Engineer: How does a nanobody grip a surface where exposed aromatic rings and methionines lie among lysines and arginines? That is the problem at this site on an MmcQ-like protein.

The target is: MPDAEDVRRIALSLPDTTEKVAWSMPTFRVAGKMFATLPEDETSIAVRCPKEERDELALAEPEKFWIAGHEAQFAWVRVRLAALEDEGELRDILADSWRQAAPPRLLEAHPRLGLPPEEARSGRSPRP

The starting nanobody is: EVQLVESGGGLVQPGGSLRLSCAASGSTISDYSTAWYRQAPGKGRELVAGILDEDFILYADSVKGRFTISRDNAKNTLYLQMNSLRPEDTAVYYCAFEPNDDDTPEDLRYWGQGTLVTVSS

The predicted pose of the binder on its target:
């Protein structure tokens, strides 16, 4: 199961990504724009997720995804690390969020990063 | 030079409400991660609520559901709406601005002088 060390390693492997601690909480930023956080207890992360999709995820998999009440007006979802299957699932979640924050020049340089694999389009849980 | 001026503190009964304001000058509020901290007598300063990157909000567990942080970019002002106040909320409240810039040291912050909130029957 992925842990906080895996979160840091995978997030920092993404293009133009840095870590900045804000209020004792690591934040991960692409070209200065935040796409993930690692709260102090290190059991979860917050990542960008369109509101309709996050609502569907939280309903379908409540042990894995939830919405902090004060974040409901914004496009973020909380992810419980202990509920993730493996490092690959964590990587997909982080890369998808990175894509939502990355500037156009990075999206053009990395056109497939953060997109679901082609087999995900065969009816398995497709995620952006 | 960044200058932060808090207002809106005062004496209030338990269950009451207050709205704190933090007017900023010398800065554009959207260039900063902005937060409210508080310090009770004999205690360390603790984060109450914050807005990171305009669209990520964080609350201390002790205030969730009772306090609401917000800001008005046109007025360059950060707010804290405090409802259902308890004696344990008694503290000096400070606003803090931290640049969003990645190469800024994480301990570089601008602070206001604070506004006292007293919750007492």
């Amino acid at each position: 199961m992925p842990d906080a060390e895996d979160v840091r390693r995978i997030a920092l492997s993404l293009p133009d990504t840095t870590e900045k601690v804000a209020w004792s909480m690591p934040t991960f930023r692409v070209a200065g724009k935040m796409f993930a956080t690692l709260p102090e207890d290190e059991t979860s992360i917050a990542v960008r997720c369109p509101k309709e999709e996050r609502d569907e995820l939280a309903l379908a998999e409540p042990e894995k995804f939830w919405i902090a009440g004060h974040e409901a007006q914004f496009a973020w979802v909380r992810v419980r690390l202990a509920a993730l299957e493996d490092e690959g699932e964590l990587r997909d979640i982080l890369a998808d969020s990175w894509r939502q924050a990355a500037p156009p020049r990075l999206l053009e340089a990395h056109p497939r990063l953060g997109l679901p694999p082609e087999e995900a389009r065969s009816g398995r849980s497709p995620r952006p | 030079e960044v200058q932060l001026v808090e207002s809106g503190g005062g004496l209030v009964q338990p269950g009451g409400s207050l709205r704190l304001s933090c007017a900023a000058s010398g800065s554009t509020i959207s260039d900063y991660s902005t937060a409210w901290y508080r310090q009770a007598p004999g205690k360390g300063r603790e984060l109450v609520a914050g807005i990171l990157d305009e669209d990520f909000i964080l609350y201390a567990d002790s205030v969730k559901g009772r306090f609401t942080i917000s800001r008005d970019n046109a007025k360059n002002t950060l707010y804290l709406q405090m409802n259902s106040l308890r004696p344990e909320d008694t503290a000096v409240y400070y606003c803090a601005f931290e640049p969003n810039d990645d190469d800024t040291p994480e301990d570089l912050r601008y602070w206001g002088q604070g506004t006292l909130v007293t919750v007492s029957s």

Analyst: It has to cover the greasy groups while leaving the charged ones water or a polar partner. All structures and binding effects here are computed, not measured. Numbering runs sequentially along each chain, with no antibody scheme, and each mutant is built on and compared with the best design so far, the incumbent.

Engineer: Take L52H+E106Y. The binder's Leu52, in CDR2, lies against target Ala22, Trp23 and Met34; its Glu106, in CDR3, grazes target Val21.

Analyst: The modelled interface deteriorates sharply, and no reliable pose emerges. Polar histidine may suit that greasy patch poorly, but the two swaps cannot be separated.

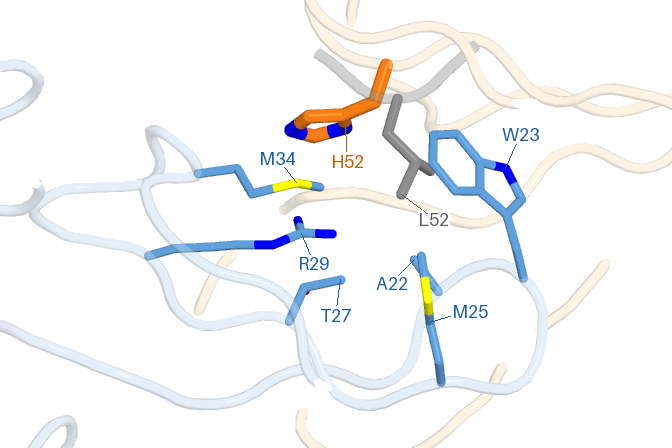
L52H beside target Ala22, Trp23 and Met34, with the old side chain gray, the new one orange and target residues blue. Each close-up shows one of several predicted models, with close polar atoms joined by dashes; only those that persist from model to model count as bonds in the text.

Engineer: What about E98Q+D102I in CDR3? Glu98 skims target Lys20, Val21 and Trp23, while Asp102 hydrogen-bonds to target Thr18.

Analyst: A predicted gain, and both swaps carry forward. Gln98 hydrogen-bonds to the target's Val21 backbone and rests against its Ala22 and Trp23, while Ile102 meets its Thr18. Binder Ala96, Thr104 and Glu106 also engage target Trp23, Lys20 and Val21, respectively. The whole loop may sit better, though neither swap earns sole credit.

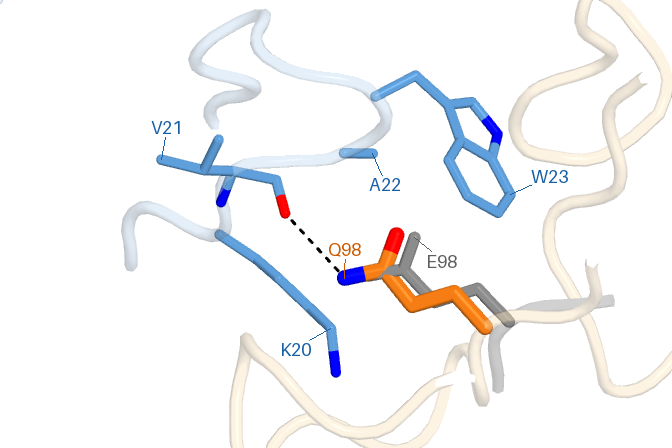
E98Q with target Lys20, Val21, Ala22 and Trp23.

Engineer: Binder Glu106 now leans on target Val21 and hydrogen-bonds to its backbone. How does E106L fare?

Analyst: It is predicted to be severely damaging, leaving no dependable placement. Leucine's side chain cannot hydrogen-bond, so a polar anchor is probably lost.

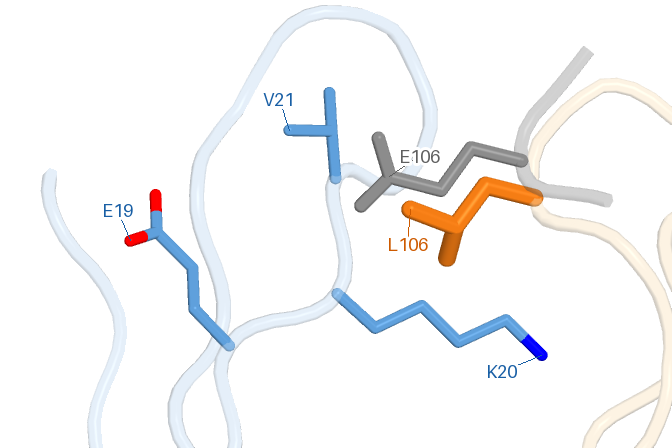
E106L near target Glu19, Lys20 and Val21.

Engineer: And R109I, where the CDR3 arginine lies against target Trp23?

Analyst: Predicted affinity is higher, making this the incumbent. Ile109 keeps that contact, and the backbone of binder Thr34 gains a hydrogen bond to the same tryptophan, although Ile102 slips from target Thr18. An uncharged hydrocarbon plausibly suits the ring and its basic surroundings better.

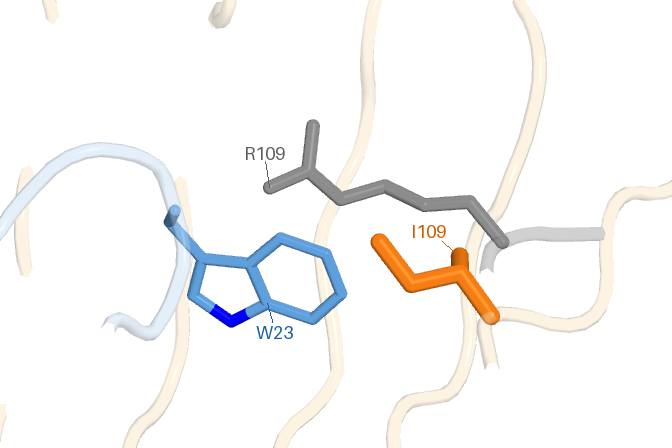
R109I beside target Trp23.

Engineer: In CDR2, Asp53 forms a salt bridge with target Arg29, and both touches target Met34 and hydrogen-bonds to its backbone. What does D53R do?

Analyst: It brings a large predicted loss, with no trustworthy pose. A long cation is probably unwelcome among the target's Arg29, Lys33 and Arg48.

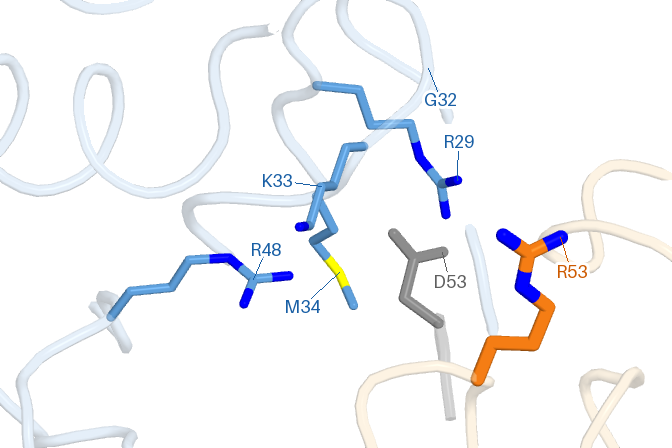
D53R amid target Arg29, Lys33, Met34 and Arg48.

Engineer: Nearby, binder Asp55 pairs with the target's Arg48, touches its Phe74 and makes a backbone hydrogen bond to its Trp76. What of D55S?

Analyst: The swap is predicted to be tolerated, with no real change, so the incumbent stays. Ser55 still meets Phe74 and hydrogen-bonds to Trp76. The Arg48 salt bridge goes, as does the one from binder Asp53 to target Arg29, suggesting neither is essential. A new backbone bond from binder Asn100 to Arg29 may compensate.

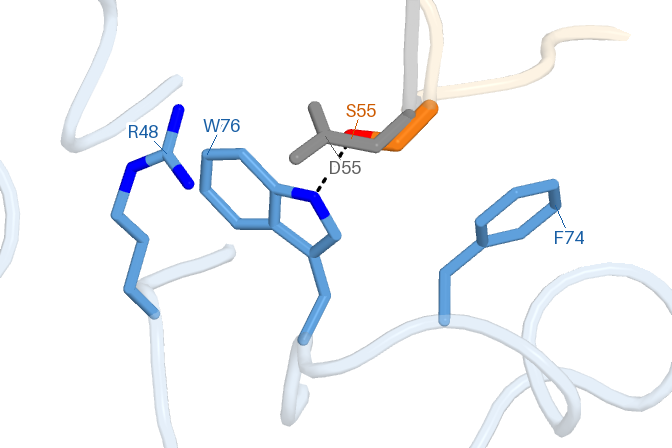
D55S with target Arg48, Phe74 and Trp76.

Engineer: I51L alters a CDR2 residue that only brushes target Trp23. What happens?

Analyst: The modelled interface improves, and the swap is kept. Leu51 is just as peripheral, but its neighbour Leu52 now reaches target Met25. Moving the side chain's branch point may let CDR2 settle differently.

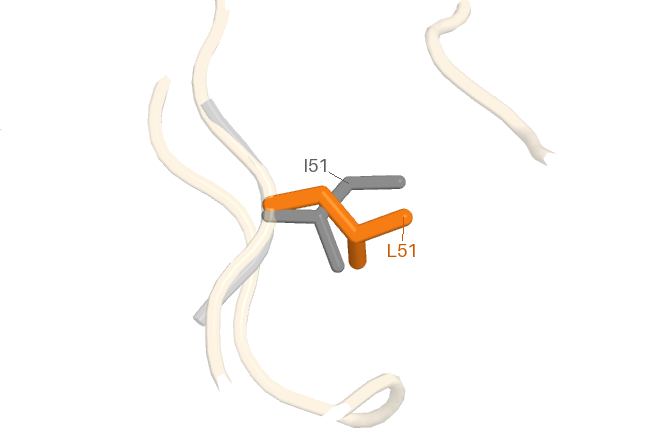
I51L, with no target residue near enough to draw.

Engineer: Consider F56T+P105W. Phe56 in CDR2 nestles among target Met25, Met34, Thr37, Ala46, Glu71 and Trp76; Pro105 in CDR3 hardly reaches target Lys20.

Analyst: This mutant is far inferior by the score and cannot be placed with confidence. Threonine probably leaves the ring's space unfilled, though replacing proline with bulky tryptophan could also disturb CDR3.

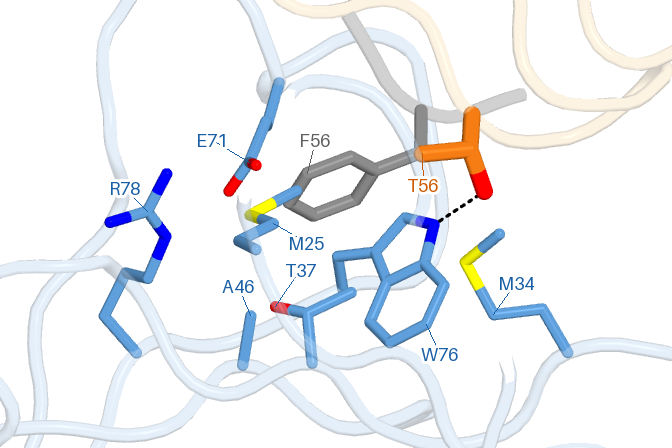
F56T among target Met25, Met34, Thr37, Ala46, Glu71 and Trp76.

Engineer: And L51F+E54Q in CDR2? Leu51 has only glancing contact with target Trp23, as does Glu54 with target Phe74.

Analyst: The pair is predicted to be advantageous and joins the incumbent. Phe51 touches Phe74 and bonds through its backbone to Trp23, while Gln54 stays marginal. Binder Leu52 adds target Thr27, and binder Asn100 hydrogen-bonds to target Arg29. In exchange, Asp53 loses its polar links to target Arg29 and Met34, and Phe56 leaves target Met25. The aromatic contact may help, but neither swap is tested alone.

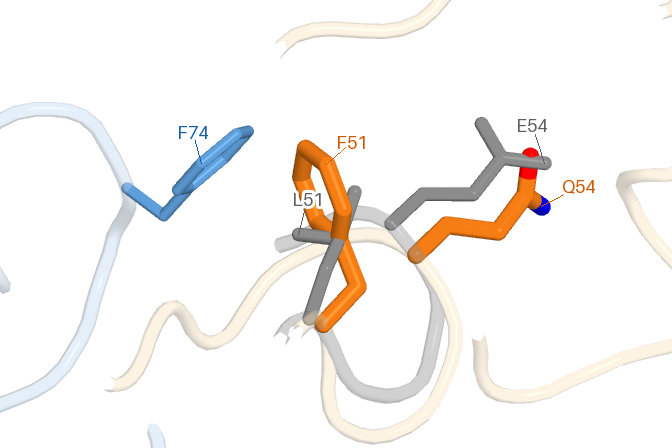
L51F+E54Q near target Phe74.

Engineer: What about I57H+Q98R? Binder Ile57 touches target Phe74 and makes a backbone hydrogen bond to target His70. Binder Gln98 holds the target's Val21 backbone, Ala22 and Trp23.

Analyst: Predicted affinity is much lower. His57 hydrogen-bonds to target His70 and Gln73, and Arg98 keeps the Val21 bond but puts positive charge beside target Lys20. Binder Asn100 releases target Arg29, and Thr104 loses its backbone bond to Lys20. Repulsion may outweigh fresh CDR2 contacts, though histidine could share the blame.

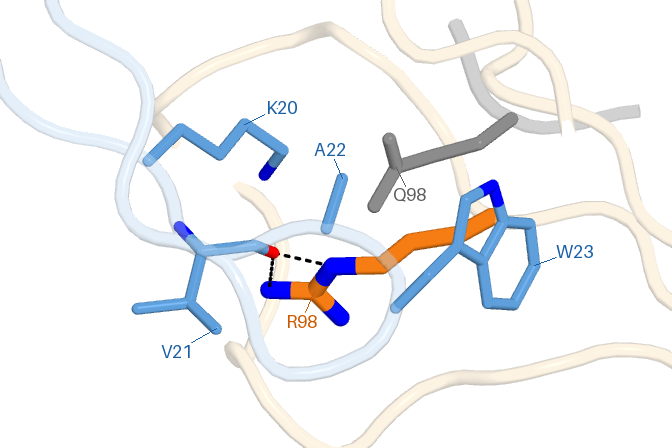
Q98R beside target Lys20, Val21, Ala22 and Trp23.

Engineer: Take L52I+F56N. Binder Leu52 spans target Ala22, Trp23, Met25, Thr27 and Met34; binder Phe56 meets target Met34, Ala46, Glu71 and Trp76.

Analyst: The predicted loss is large, and no convincing pose remains. Reshaping one hydrophobic anchor while making the other small and polar likely undermines the core, in unknown proportions.

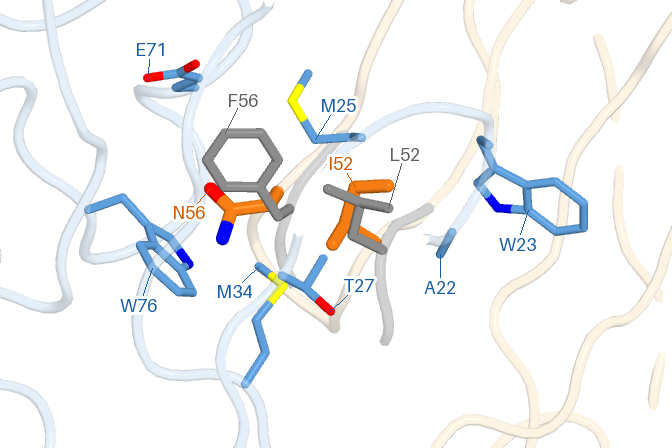
L52I+F56N laid onto the earlier design's pose, near target Trp23, Met25, Met34 and Trp76.

Engineer: F97Y adds a hydroxyl to a CDR3 ring at the fringe of target Trp23. How does it compare?

Analyst: It is about level by the score and is not kept. Tyr97 stays at the fringe, perhaps explaining the indifference, although binder Ser33 gains a hydrogen bond to target Arg29.

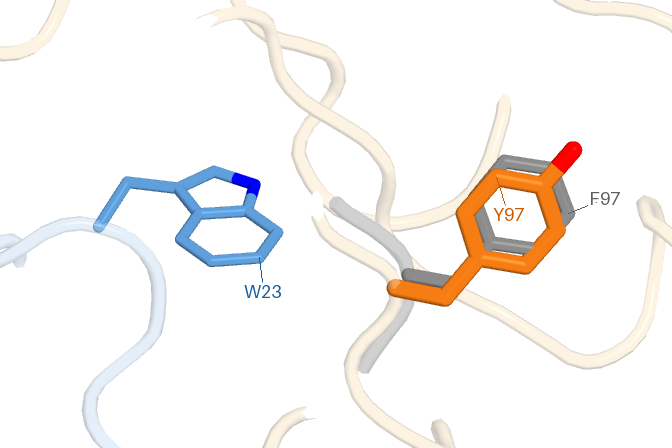
F97Y with target Trp23.

Engineer: And G50R+D53N in CDR2? Gly50 scarcely meets target Trp23, and Asp53 now just skirts target Gly32, Lys33, Met34 and Arg48.

Analyst: The modelled interface deteriorates badly, with no credible arrangement. Arginine may not fit where glycine sits, and both swaps make the binder more positive against a basic patch.

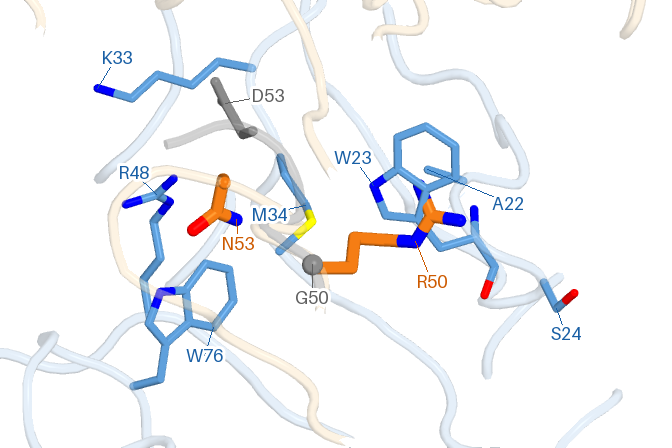
G50R+D53N laid onto the earlier design's pose, near target Trp23, Lys33, Met34 and Arg48.

Engineer: What of D55Y+I109L? Binder Asp55 still engages target Arg48, Phe74 and Trp76, and Ile109 rests on target Trp23.

Analyst: Together they are predicted to be highly damaging. Tyr55 keeps Phe74 and Trp76, Leu109 keeps Trp23, and binder Asp53 takes over the Arg48 salt bridge. A backbone bond to target Arg29 shifts from binder Asn100 to Leu52. These contacts do not explain such a drop, especially as serine at 55 is tolerated.

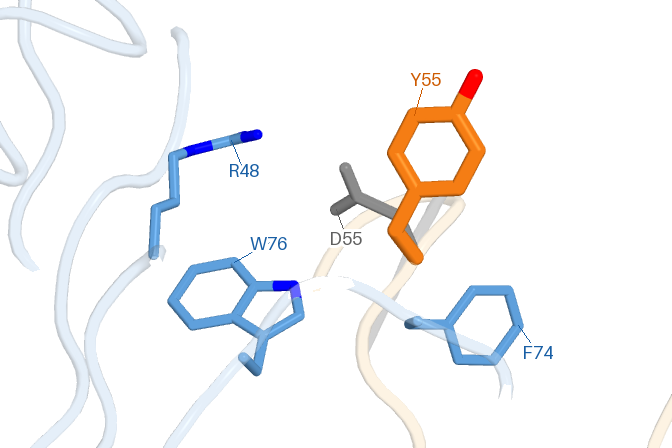
D55Y beside target Arg48, Phe74 and Trp76.

Engineer: Binder Ile102 lies at the edge of target Thr18 and Gly32. What does I102F do?

Analyst: Predicted affinity is essentially unchanged, and the incumbent stands. Phe102 settles against Thr18 and binder Ser33 bonds to target Arg29, so extra contact at this rim seems worth little.

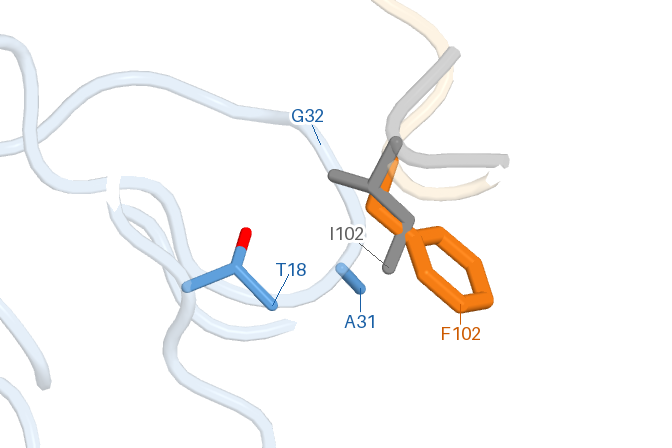
I102F near target Thr18, Ala31 and Gly32.

Engineer: Consider G50Q+P99E. Binder Gly50 grazes target Trp23, and Pro99 in CDR3 makes a backbone hydrogen bond to target Lys20.

Analyst: A heavy predicted loss, without a reliable pose. Both mutants that replace Gly50 fare badly, hinting at limited room, but each carries another swap. Here, losing proline could loosen CDR3.

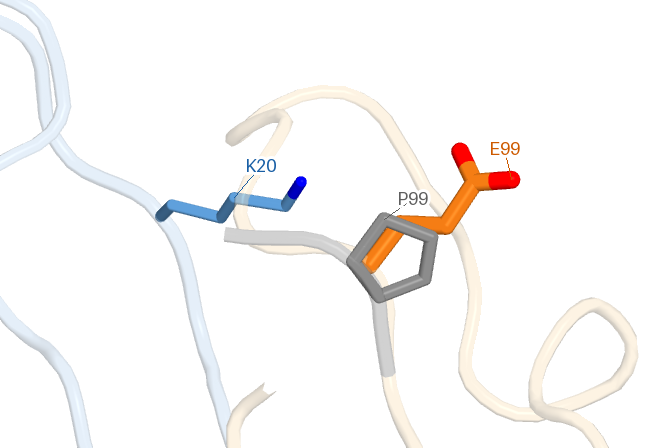
P99E laid onto the earlier design's pose, beside target Lys20.

Engineer: And I57Q, where the CDR2 isoleucine touches target Phe74 and bonds through its backbone to target His70?

Analyst: The modelled interface is about as good, so the incumbent remains. Gln57 keeps Phe74 but loses the His70 bond. Binder Asp53 regains target Met34 and Ser33 bonds to target Arg29, possibly offsetting that.

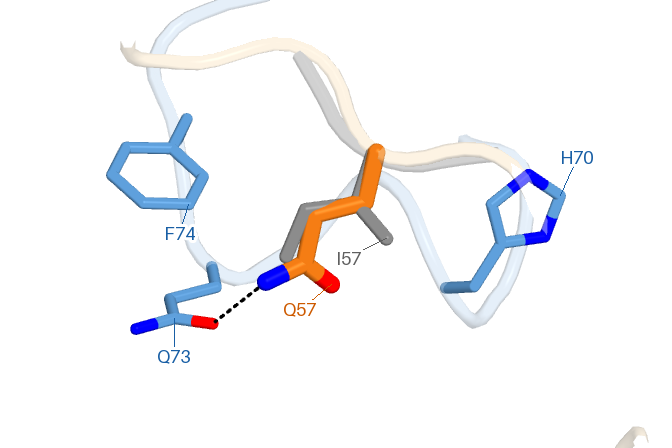
I57Q with target His70, Gln73 and Phe74.

Engineer: Which design comes out best overall?

Analyst: The one carrying I51F+E54Q+E98Q+D102I+R109I. It is far superior to the start by the score, and its interface is confidently predicted.

Its sequence is: EVQLVESGGGLVQPGGSLRLSCAASGSTISDYSTAWYRQAPGKGRELVAGFLDQDFILYADSVKGRFTISRDNAKNTLYLQMNSLRPEDTAVYYCAFQPNDIDTPEDLIYWGQGTLVTVSS

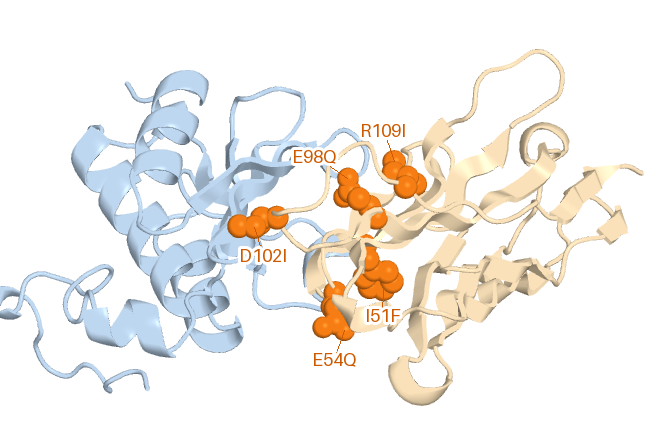
The whole final complex, with the target pale blue, the binder pale orange and side chains that differ from the start as orange spheres.

Engineer: So what does this target want from a binder?

Analyst: The predictions favor a largely hydrophobic surround for target Trp23, including binder Ala35, Tyr37, Leu47, Leu52, Ala96 and Ile109. In CDR2 they favor leucine at 52 and aromatic rings at 56, against target Met34 and Trp76, and at 51, against target Phe74, though that evidence comes from paired swaps. In CDR3 they favor polar side chains: Gln98 and Glu106 for the target's Val21 backbone, Thr104 for its Lys20 and Asn100 for its Arg29.

Binder positions 55, 57, 97 and 102 allow some latitude, accepting serine, glutamine, tyrosine and phenylalanine, respectively. The predictions argue against a hydrophobe at 106 or arginine at 53 and, less certainly, against arginine at 98, a small polar residue at 56 or bulk at 50.